# Reading a nanobody interface, mutation by mutation

The target is a putative transcriptional regulator from Staphylococcus, possibly just one domain of it.

Target sequence: MRFTDMAVVFDKAQSILNNNHAITESYIPSALEREKFASTFIGNAISMPHGNPKEVLKSHVIVFKHEQGLLWKQNKVKLVFFLAITEADIPIMKKIIHNIADLTENDVDQYLLLDEQVLQKKIMTLIRE

Starting nanobody: EVQLVESGGGLVQAGGSLRLSCAASGFTVSSNIMTWYRQAPGKEREWVAAISSSGNTAYADSVKGRFTISRDNSKNTVYLQMNSLKPEDTAVYYCNVKLWDSSGEEHDYWGQGTQVTVSS

Predicted complex (target, then binder):
């Protein structure tokens, strides 16, 4: 039983963001609270967890891939876009969210096949567009 | 003032159809991601379907092929066409939008919900 699959993603994101001095202690709790009543699952096996921008010191986007899918509450997720975006970068976050929401199932399947360097370039295009 | 009002629920026999509406005010439907959720008694609220600002749609596996989300931008309204209804579709259906205020804080807005009851 994998009732904690989402928790593993949040733990890994916390470690990465702390190692980069990117967040306060309150960021991950704020992201978990947001997930509680209106999950950041957007369909097509994608979720995009994010928390309170006031708790972000440096903007980061972390992408987790899971080919078999992980349990995200009641949904299977294959791509997680973990967002930590500062208040100053909120206009960019809105754009990122809209661009991620336009990814189709076919796009997700393609992203899963990409190696890390190609995927990073694809993500940077989503951020910039 | 942001407001979402669901309508179109009712009692229907299994195999039947219903069309739900979510009338929105205080924001523009076509500029946002609009989502339908449902909640059966004693269960957590469940994601059902979403339509992006560009019109891209997504569905939960349990409803794919049976439900269709759409919108009418001139009426600022989102729809959920539900076909081939099953008793397990019985729930209160809510529409949802996430909006950002001027300070950059994200808020969820929900309607009051509309009851769908599917009898066997």
């Amino acid at each position: 039983m994998r009732f904690t699959d989402m928790a593993v993603v949040f733990d890994k994101a916390q470690s990465i963001l702390n190692n980069n001095h990117a967040i306060t202690e309150s960021y991950i709790p704020s992201a978990l609270e947001r997930e509680k009543f209106a999950s950041t699952f957007i369909g097509n096996a994608i979720s995009m967890p994010h928390g309170n921008p006031k708790e972000v010191l440096k903007s980061h986007v972390i992408v987790f891939k899971h080919e078999q899918g992980l349990l995200w509450k009641q949904n299977k997720v294959k791509l997680v876009f973990f967002l930590a975006i500062t208040e100053a970068d909120i206009p960019i976050m809105k754009k990122i969210i809209h661009n991620i929401a336009d990814l189709t199932e076919n796009d997700v399947d393609q992203y899963l096949l990409l190696d890390e360097q190609v995927l990073q370039k694809k993500i940077m295009t989503l951020i910039r567009e | 003032e942001v407001q979402l009002v669901e309508s179109g629920g009712g009692l229907v026999q299994a195999g039947g159809s219903l069309r739900l509406s979510c009338a929105a005010s205080g924001f523009t439907v076509s500029s946002n991601i609009m989502t339908w959720y449902r909640q059966a008694p004693g269960k957590e609220r469940e994601w059902v379907a979403a339509i992006s600002s560009s019109g891209n749609t997504a569905y939960a596996d349990s409803v794919k092929g049976r439900f269709t989300i759409s919108r009418d931008n001139s009426k600022n309204t989102v729809y959920l066409q539900m076909n081939s209804l099953k008793p397990e579709d019985t729930a209160v259906y809510y529409c949802n939008v996430k909006l950002w205020d001027s300070s950059g804080e994200e808020h969820d807005y929900w309607g009051q919900g509309t009851q769908v009851t599917v009898s066997s």

The site combines a helical stretch, target I90 to E105, with nearby residues including target R34, F37, H50 and the loop from A38 to N44. Both chains are numbered sequentially, without an antibody numbering scheme, and all mutations are in the binder. Every structure and outcome here is computed, not measured.

## 1. G104→N

What happens when G104→N adds a side chain in CDR3?

Prediction: The variant ranks higher and becomes the best design so far. Glycine only grazes target I90, whereas asparagine rests against it, probably filling spare room. Binder S53 also gains a hydrogen bond to target H98.

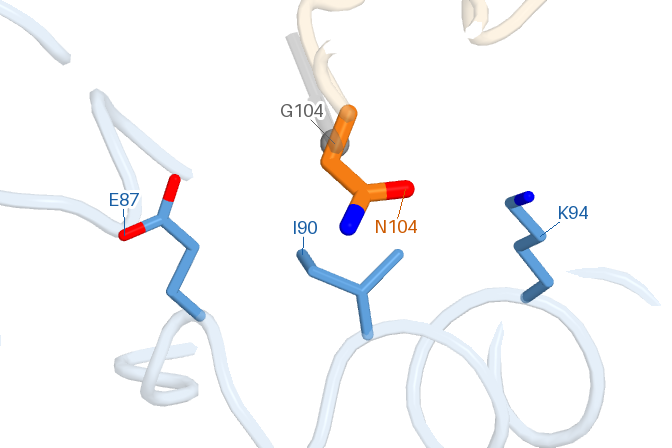
G104→N near target E87, I90 and K94, with the old side chain gray, the new one orange and target residues blue. Each close-up shows one of several predicted models, with close polar atoms joined by dashes; the text follows the consensus of the predictions, so the two can differ.

## 2. S53→R

How does S53→R in CDR2 fare?

Prediction: It is neutral and is not kept. Arginine trades serine's hydrogen bond to target H98 for packing against that residue. Binder W47 and E106 gain hydrogen bonds involving backbone atoms, without a net benefit.

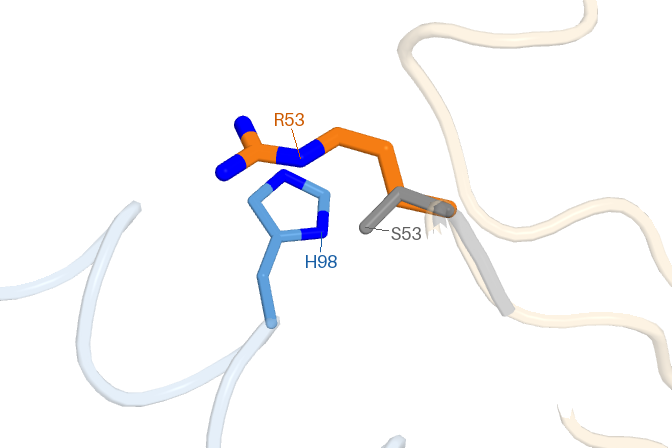
S53→R beside target H98.

## 3. S53→P

What about a rigid ring, with S53→P?

Prediction: The change is harmless, but serine stays. Proline cannot donate a hydrogen bond and instead leans on target H98, as binder I33 now does. Packing may offset the lost bond.

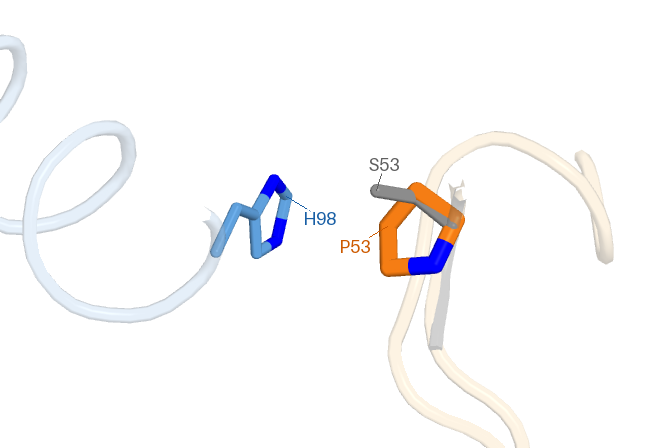
S53→P beside target H98.

## 4. S54→R/N104→G

How does S54→R/N104→G, spanning CDR2 and CDR3, compare?

Prediction: The pair is strongly deleterious and is dropped. R54 replaces a hydrogen bond to target D102 with a salt bridge, while G104 and binder W100 both lose their packing on target I90. Binder N56 shifts a backbone bond from target A101 to D102. Neither mutation can be blamed alone, but a new salt bridge clearly guarantees nothing.

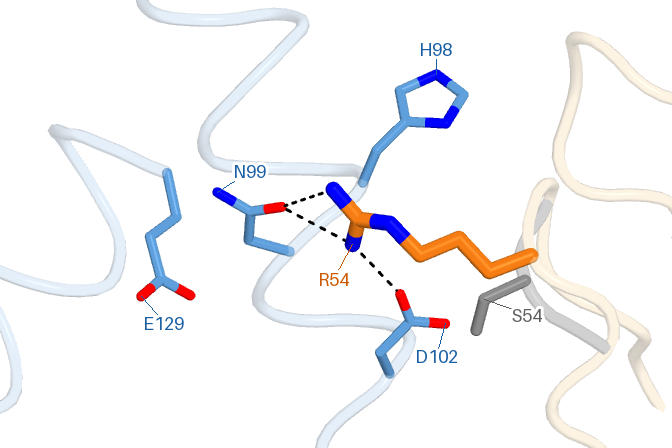
S54→R near target H98, N99, D102 and E129.

## 5. N56→Y

What does N56→Y do in CDR2?

Prediction: It is expected to hurt, so asparagine stays. N56 hydrogen-bonds to the backbone of target A101 and L103. Tyrosine lies against target D102 and T104 but makes neither bond, which probably explains the loss.

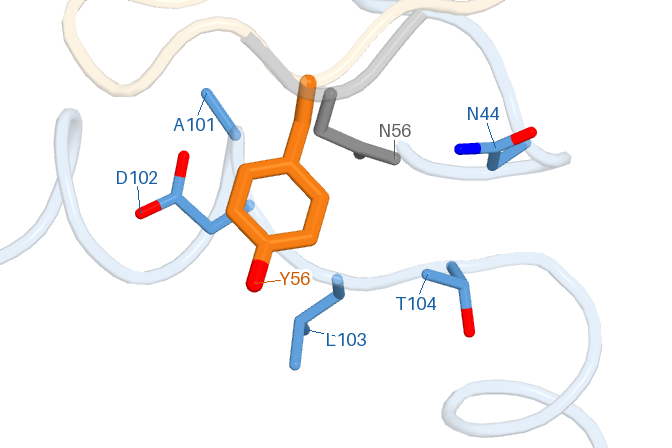
N56→Y near target N44 and A101 to T104.

## 6. S54→G/D108→V

What follows from S54→G/D108→V, in CDR2 and CDR3?

Prediction: This variant is more likely to bind, by the model, and both mutations carry forward. G54 uses its backbone to keep a hydrogen bond to target D102. Where aspartate hardly reaches target A38, valine packs against F37 and A38, a plausible nonpolar match. The two contributions cannot be separated.

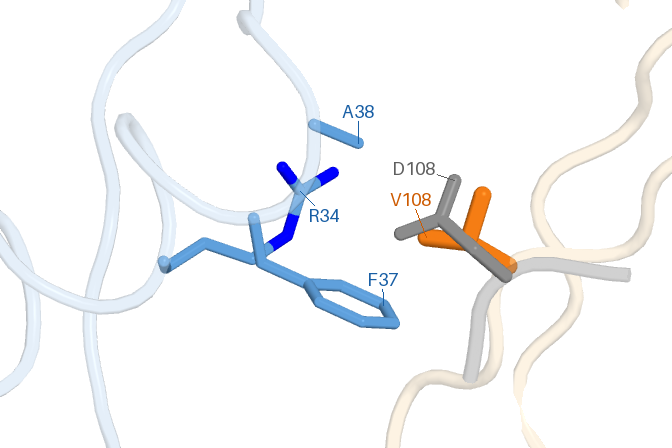
D108→V near target R34, F37 and A38.

## 7. N104→H

Does N104→H change the outlook?

Prediction: The ranking holds about level, and asparagine remains. Both side chains contact target I90, suggesting that either medium-sized polar residue can fill this space.

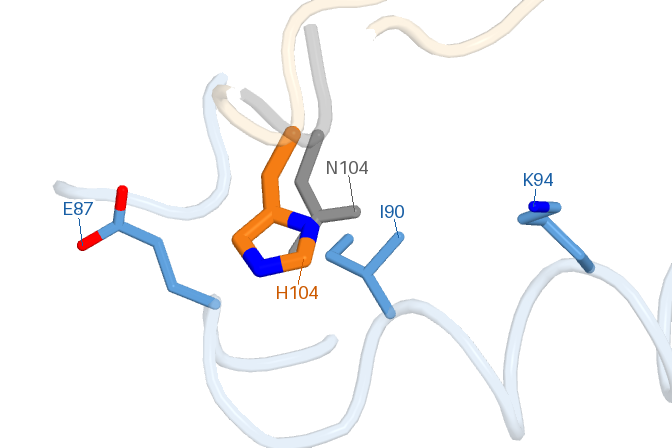
N104→H near target E87, I90 and K94.

## 8. S53→Y

How does an aromatic side chain fare, with S53→Y?

Prediction: It is harmful and is discarded. Tyrosine swaps the hydrogen bond to target H98 for packing. Arginine and proline do likewise without penalty, so the contacts do not explain this result.

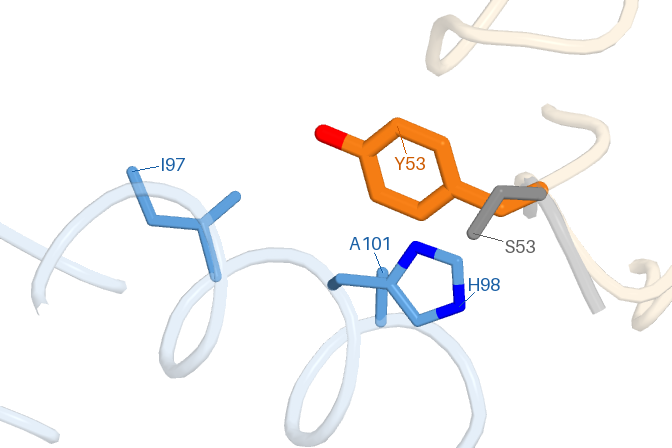
S53→Y near target I97, H98 and A101.

## 9. W100→Q

What is the effect of W100→Q in CDR3?

Prediction: Binding becomes far less likely, by the model, and tryptophan stays. W100 spreads across target H50, I90, M93 and K94. With glutamine, no reliable bound arrangement emerges, presumably because a smaller polar group cannot cover this largely nonpolar patch.

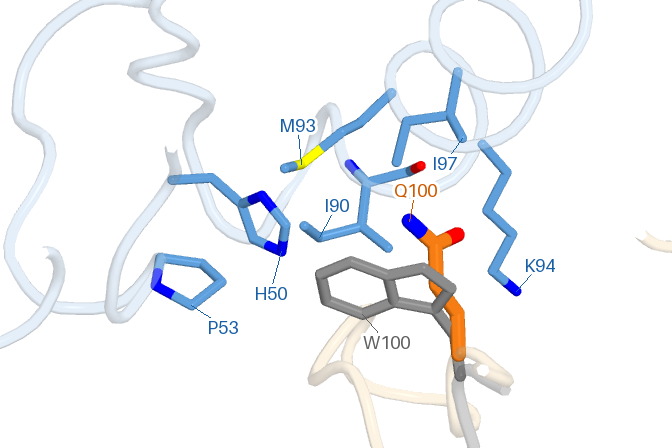
W100→Q laid onto the earlier design's pose, near target H50, I90, M93, K94 and I97.

## 10. N56→D/N104→Y

Where does N56→D/N104→Y leave the design?

Prediction: It ranks far lower, cannot be placed confidently on the target, and is dropped. Aspartate lacks the donor group that N56 probably uses to bond the target backbone, and would bring negative charge near target D102. Tyrosine might crowd target I90. Either or both could be responsible.

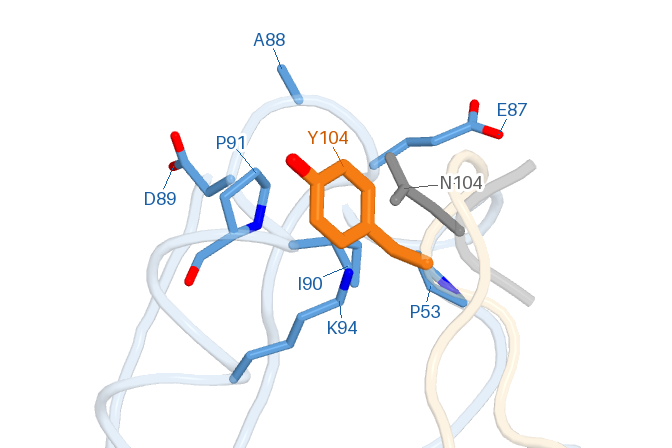
N104→Y laid onto the earlier design's pose, near target E87, I90, P91 and K94.

## 11. N56→I

What about a nonpolar side chain, with N56→I?

Prediction: It is expected to hurt badly and is rejected. The model finds no convincing complex. Isoleucine's side chain cannot hydrogen-bond to target A101 or L103, and all the substitutions tried here fit the inference that asparagine's amide matters.

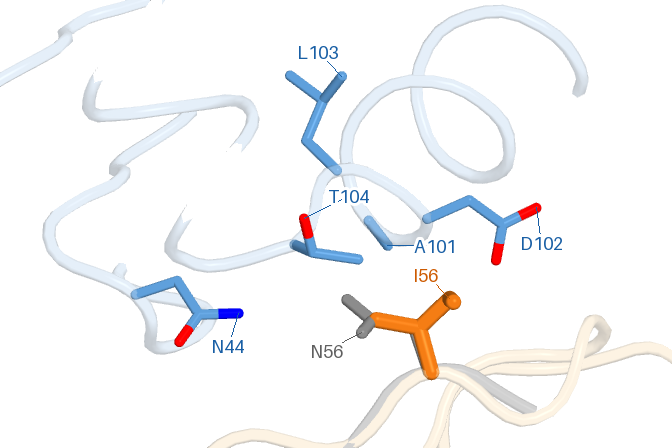
N56→I laid onto the earlier design's pose, near target N44 and A101 to T104.

## 12. G54→Y

How does the interface respond to G54→Y?

Prediction: The mutation is very harmful, so glycine stays. Tyrosine presses against target D102 and loses glycine's backbone hydrogen bond to it, although binder N56 gains one to that residue's backbone. Together with the R54 variant, this suggests that bulk fits poorly here.

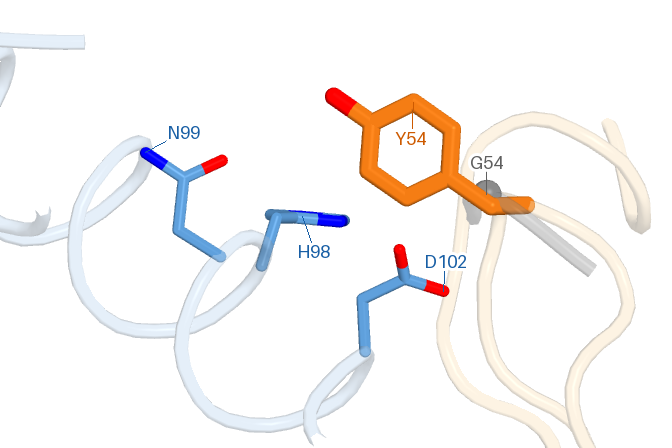
G54→Y near target H98, N99 and D102.

## 13. S53→R

What does S53→R do now that the binder carries G54 and V108?

Prediction: It is beneficial and joins the best design so far. As in variant 2, packing on target H98 replaces a hydrogen bond, so the contacts do not explain the different outcome. The neighboring glycine may change how arginine settles.

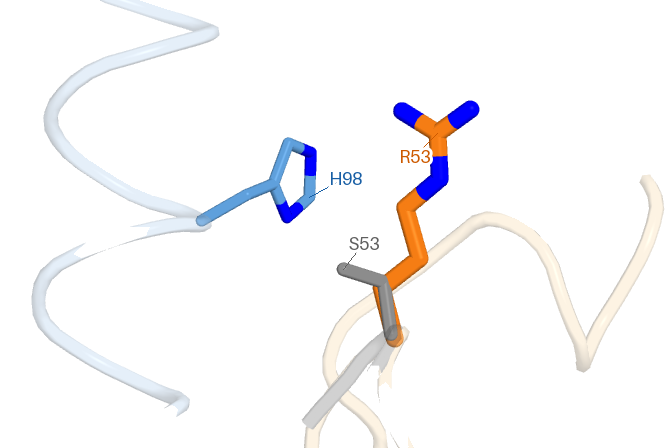
S53→R beside target H98.

## 14. W100→Y

What happens when W100→Y exchanges one aromatic residue for another?

Prediction: The variant ranks lower and is set aside. Tyrosine still touches target I90, K94 and I97 but loses M93, suggesting that tryptophan's larger surface counts. Binder Y37 gains a hydrogen bond to the backbone of target S39, while binder K98 sits close to the similarly charged target R34.

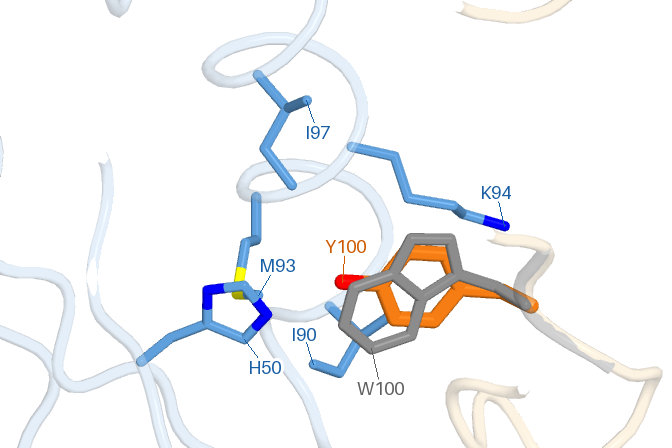
W100→Y near target H50, I90, M93, K94 and I97.

## 15. K98→F

How does K98→F in CDR3 compare?

Prediction: It is expected to help and carries forward. In the best design so far, lysine only brushes target R34, A38 and S39. Phenylalanine reaches target I97, and binder N104 gains a hydrogen bond to target K94. Added nonpolar contact and less positive charge near target R34 may both contribute.

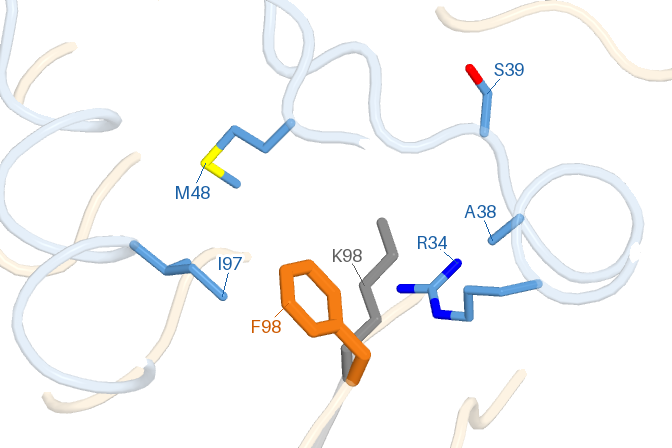
K98→F near target R34, A38, S39, M48 and I97.

## 16. A58→L

What does A58→L do in CDR2?

Prediction: The effect is neutral, and alanine stays. Leucine extends the contact with target G43 to N44. Binder S52 gains packing on target D102 while binder N56 loses it on target T104, so the changes may cancel.

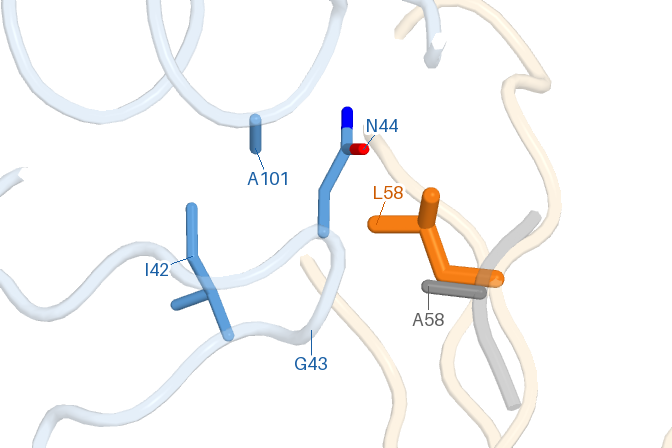
A58→L near target I42, G43, N44 and A101.

## 17. R53→Q

What happens when R53→Q removes a positive charge?

Prediction: The ranking hardly moves, and arginine is retained. Glutamine also rests on target H98, though binder N104 loses its hydrogen bond to target K94. Charge at position 53 appears dispensable.

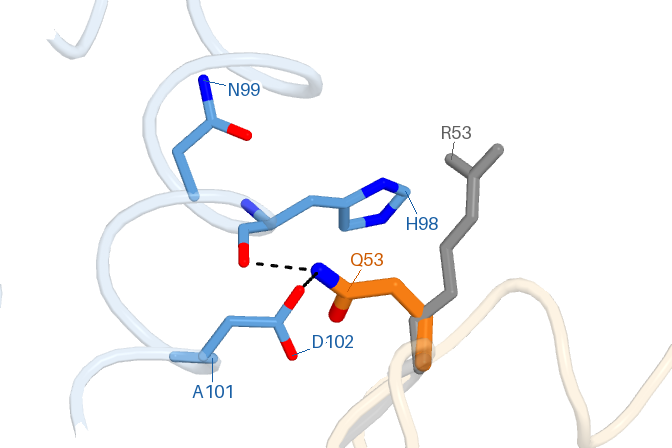
R53→Q near target H98, N99, A101 and D102.

## What this target wants

The best design overall is variant 15, carrying S53→R/S54→G/K98→F/G104→N/D108→V. It ranks far above the start, with a confidently predicted interface.

Final nanobody: EVQLVESGGGLVQAGGSLRLSCAASGFTVSSNIMTWYRQAPGKEREWVAAISRGGNTAYADSVKGRFTISRDNSKNTVYLQMNSLKPEDTAVYYCNVFLWDSSNEEHVYWGQGTQVTVSS

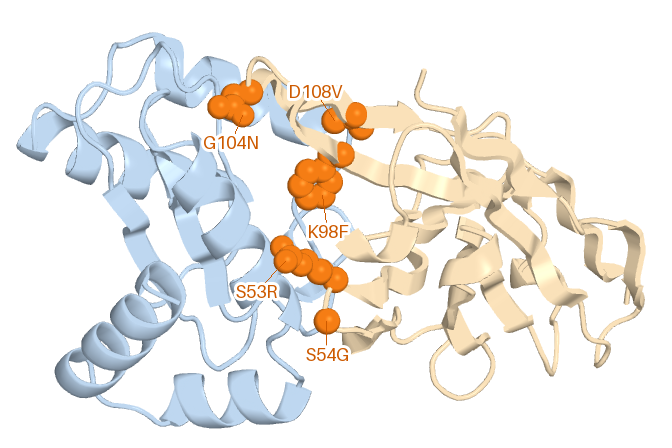
The final complex, with the target pale blue, the binder pale orange and side chains that differ from the start as orange spheres.

In CDR3, the predictions favor large aromatic side chains: W100 over target I90, M93, K94 and I97, and F98 against target I97. Position 104 suits asparagine or histidine beside target I90. V108, which ends up against target R34, is favored only as tested together with G54.

In CDR2, they favor N56 bonding to the backbone of target A101 and L103, and a small residue at 54 that hydrogen-bonds to target D102. Position 53 accepts arginine or glutamine against target H98, and position 58 accepts alanine or leucine.

Other contacts are never tested by mutation: binder W47 on target F41 to G43, binder S52 bonding to target D102, and salt bridges from binder K64 and E106 to target E105 and R34, respectively.

The predictions argue against replacing N56, shrinking W100, adding bulk at 54 or placing tyrosine at 53.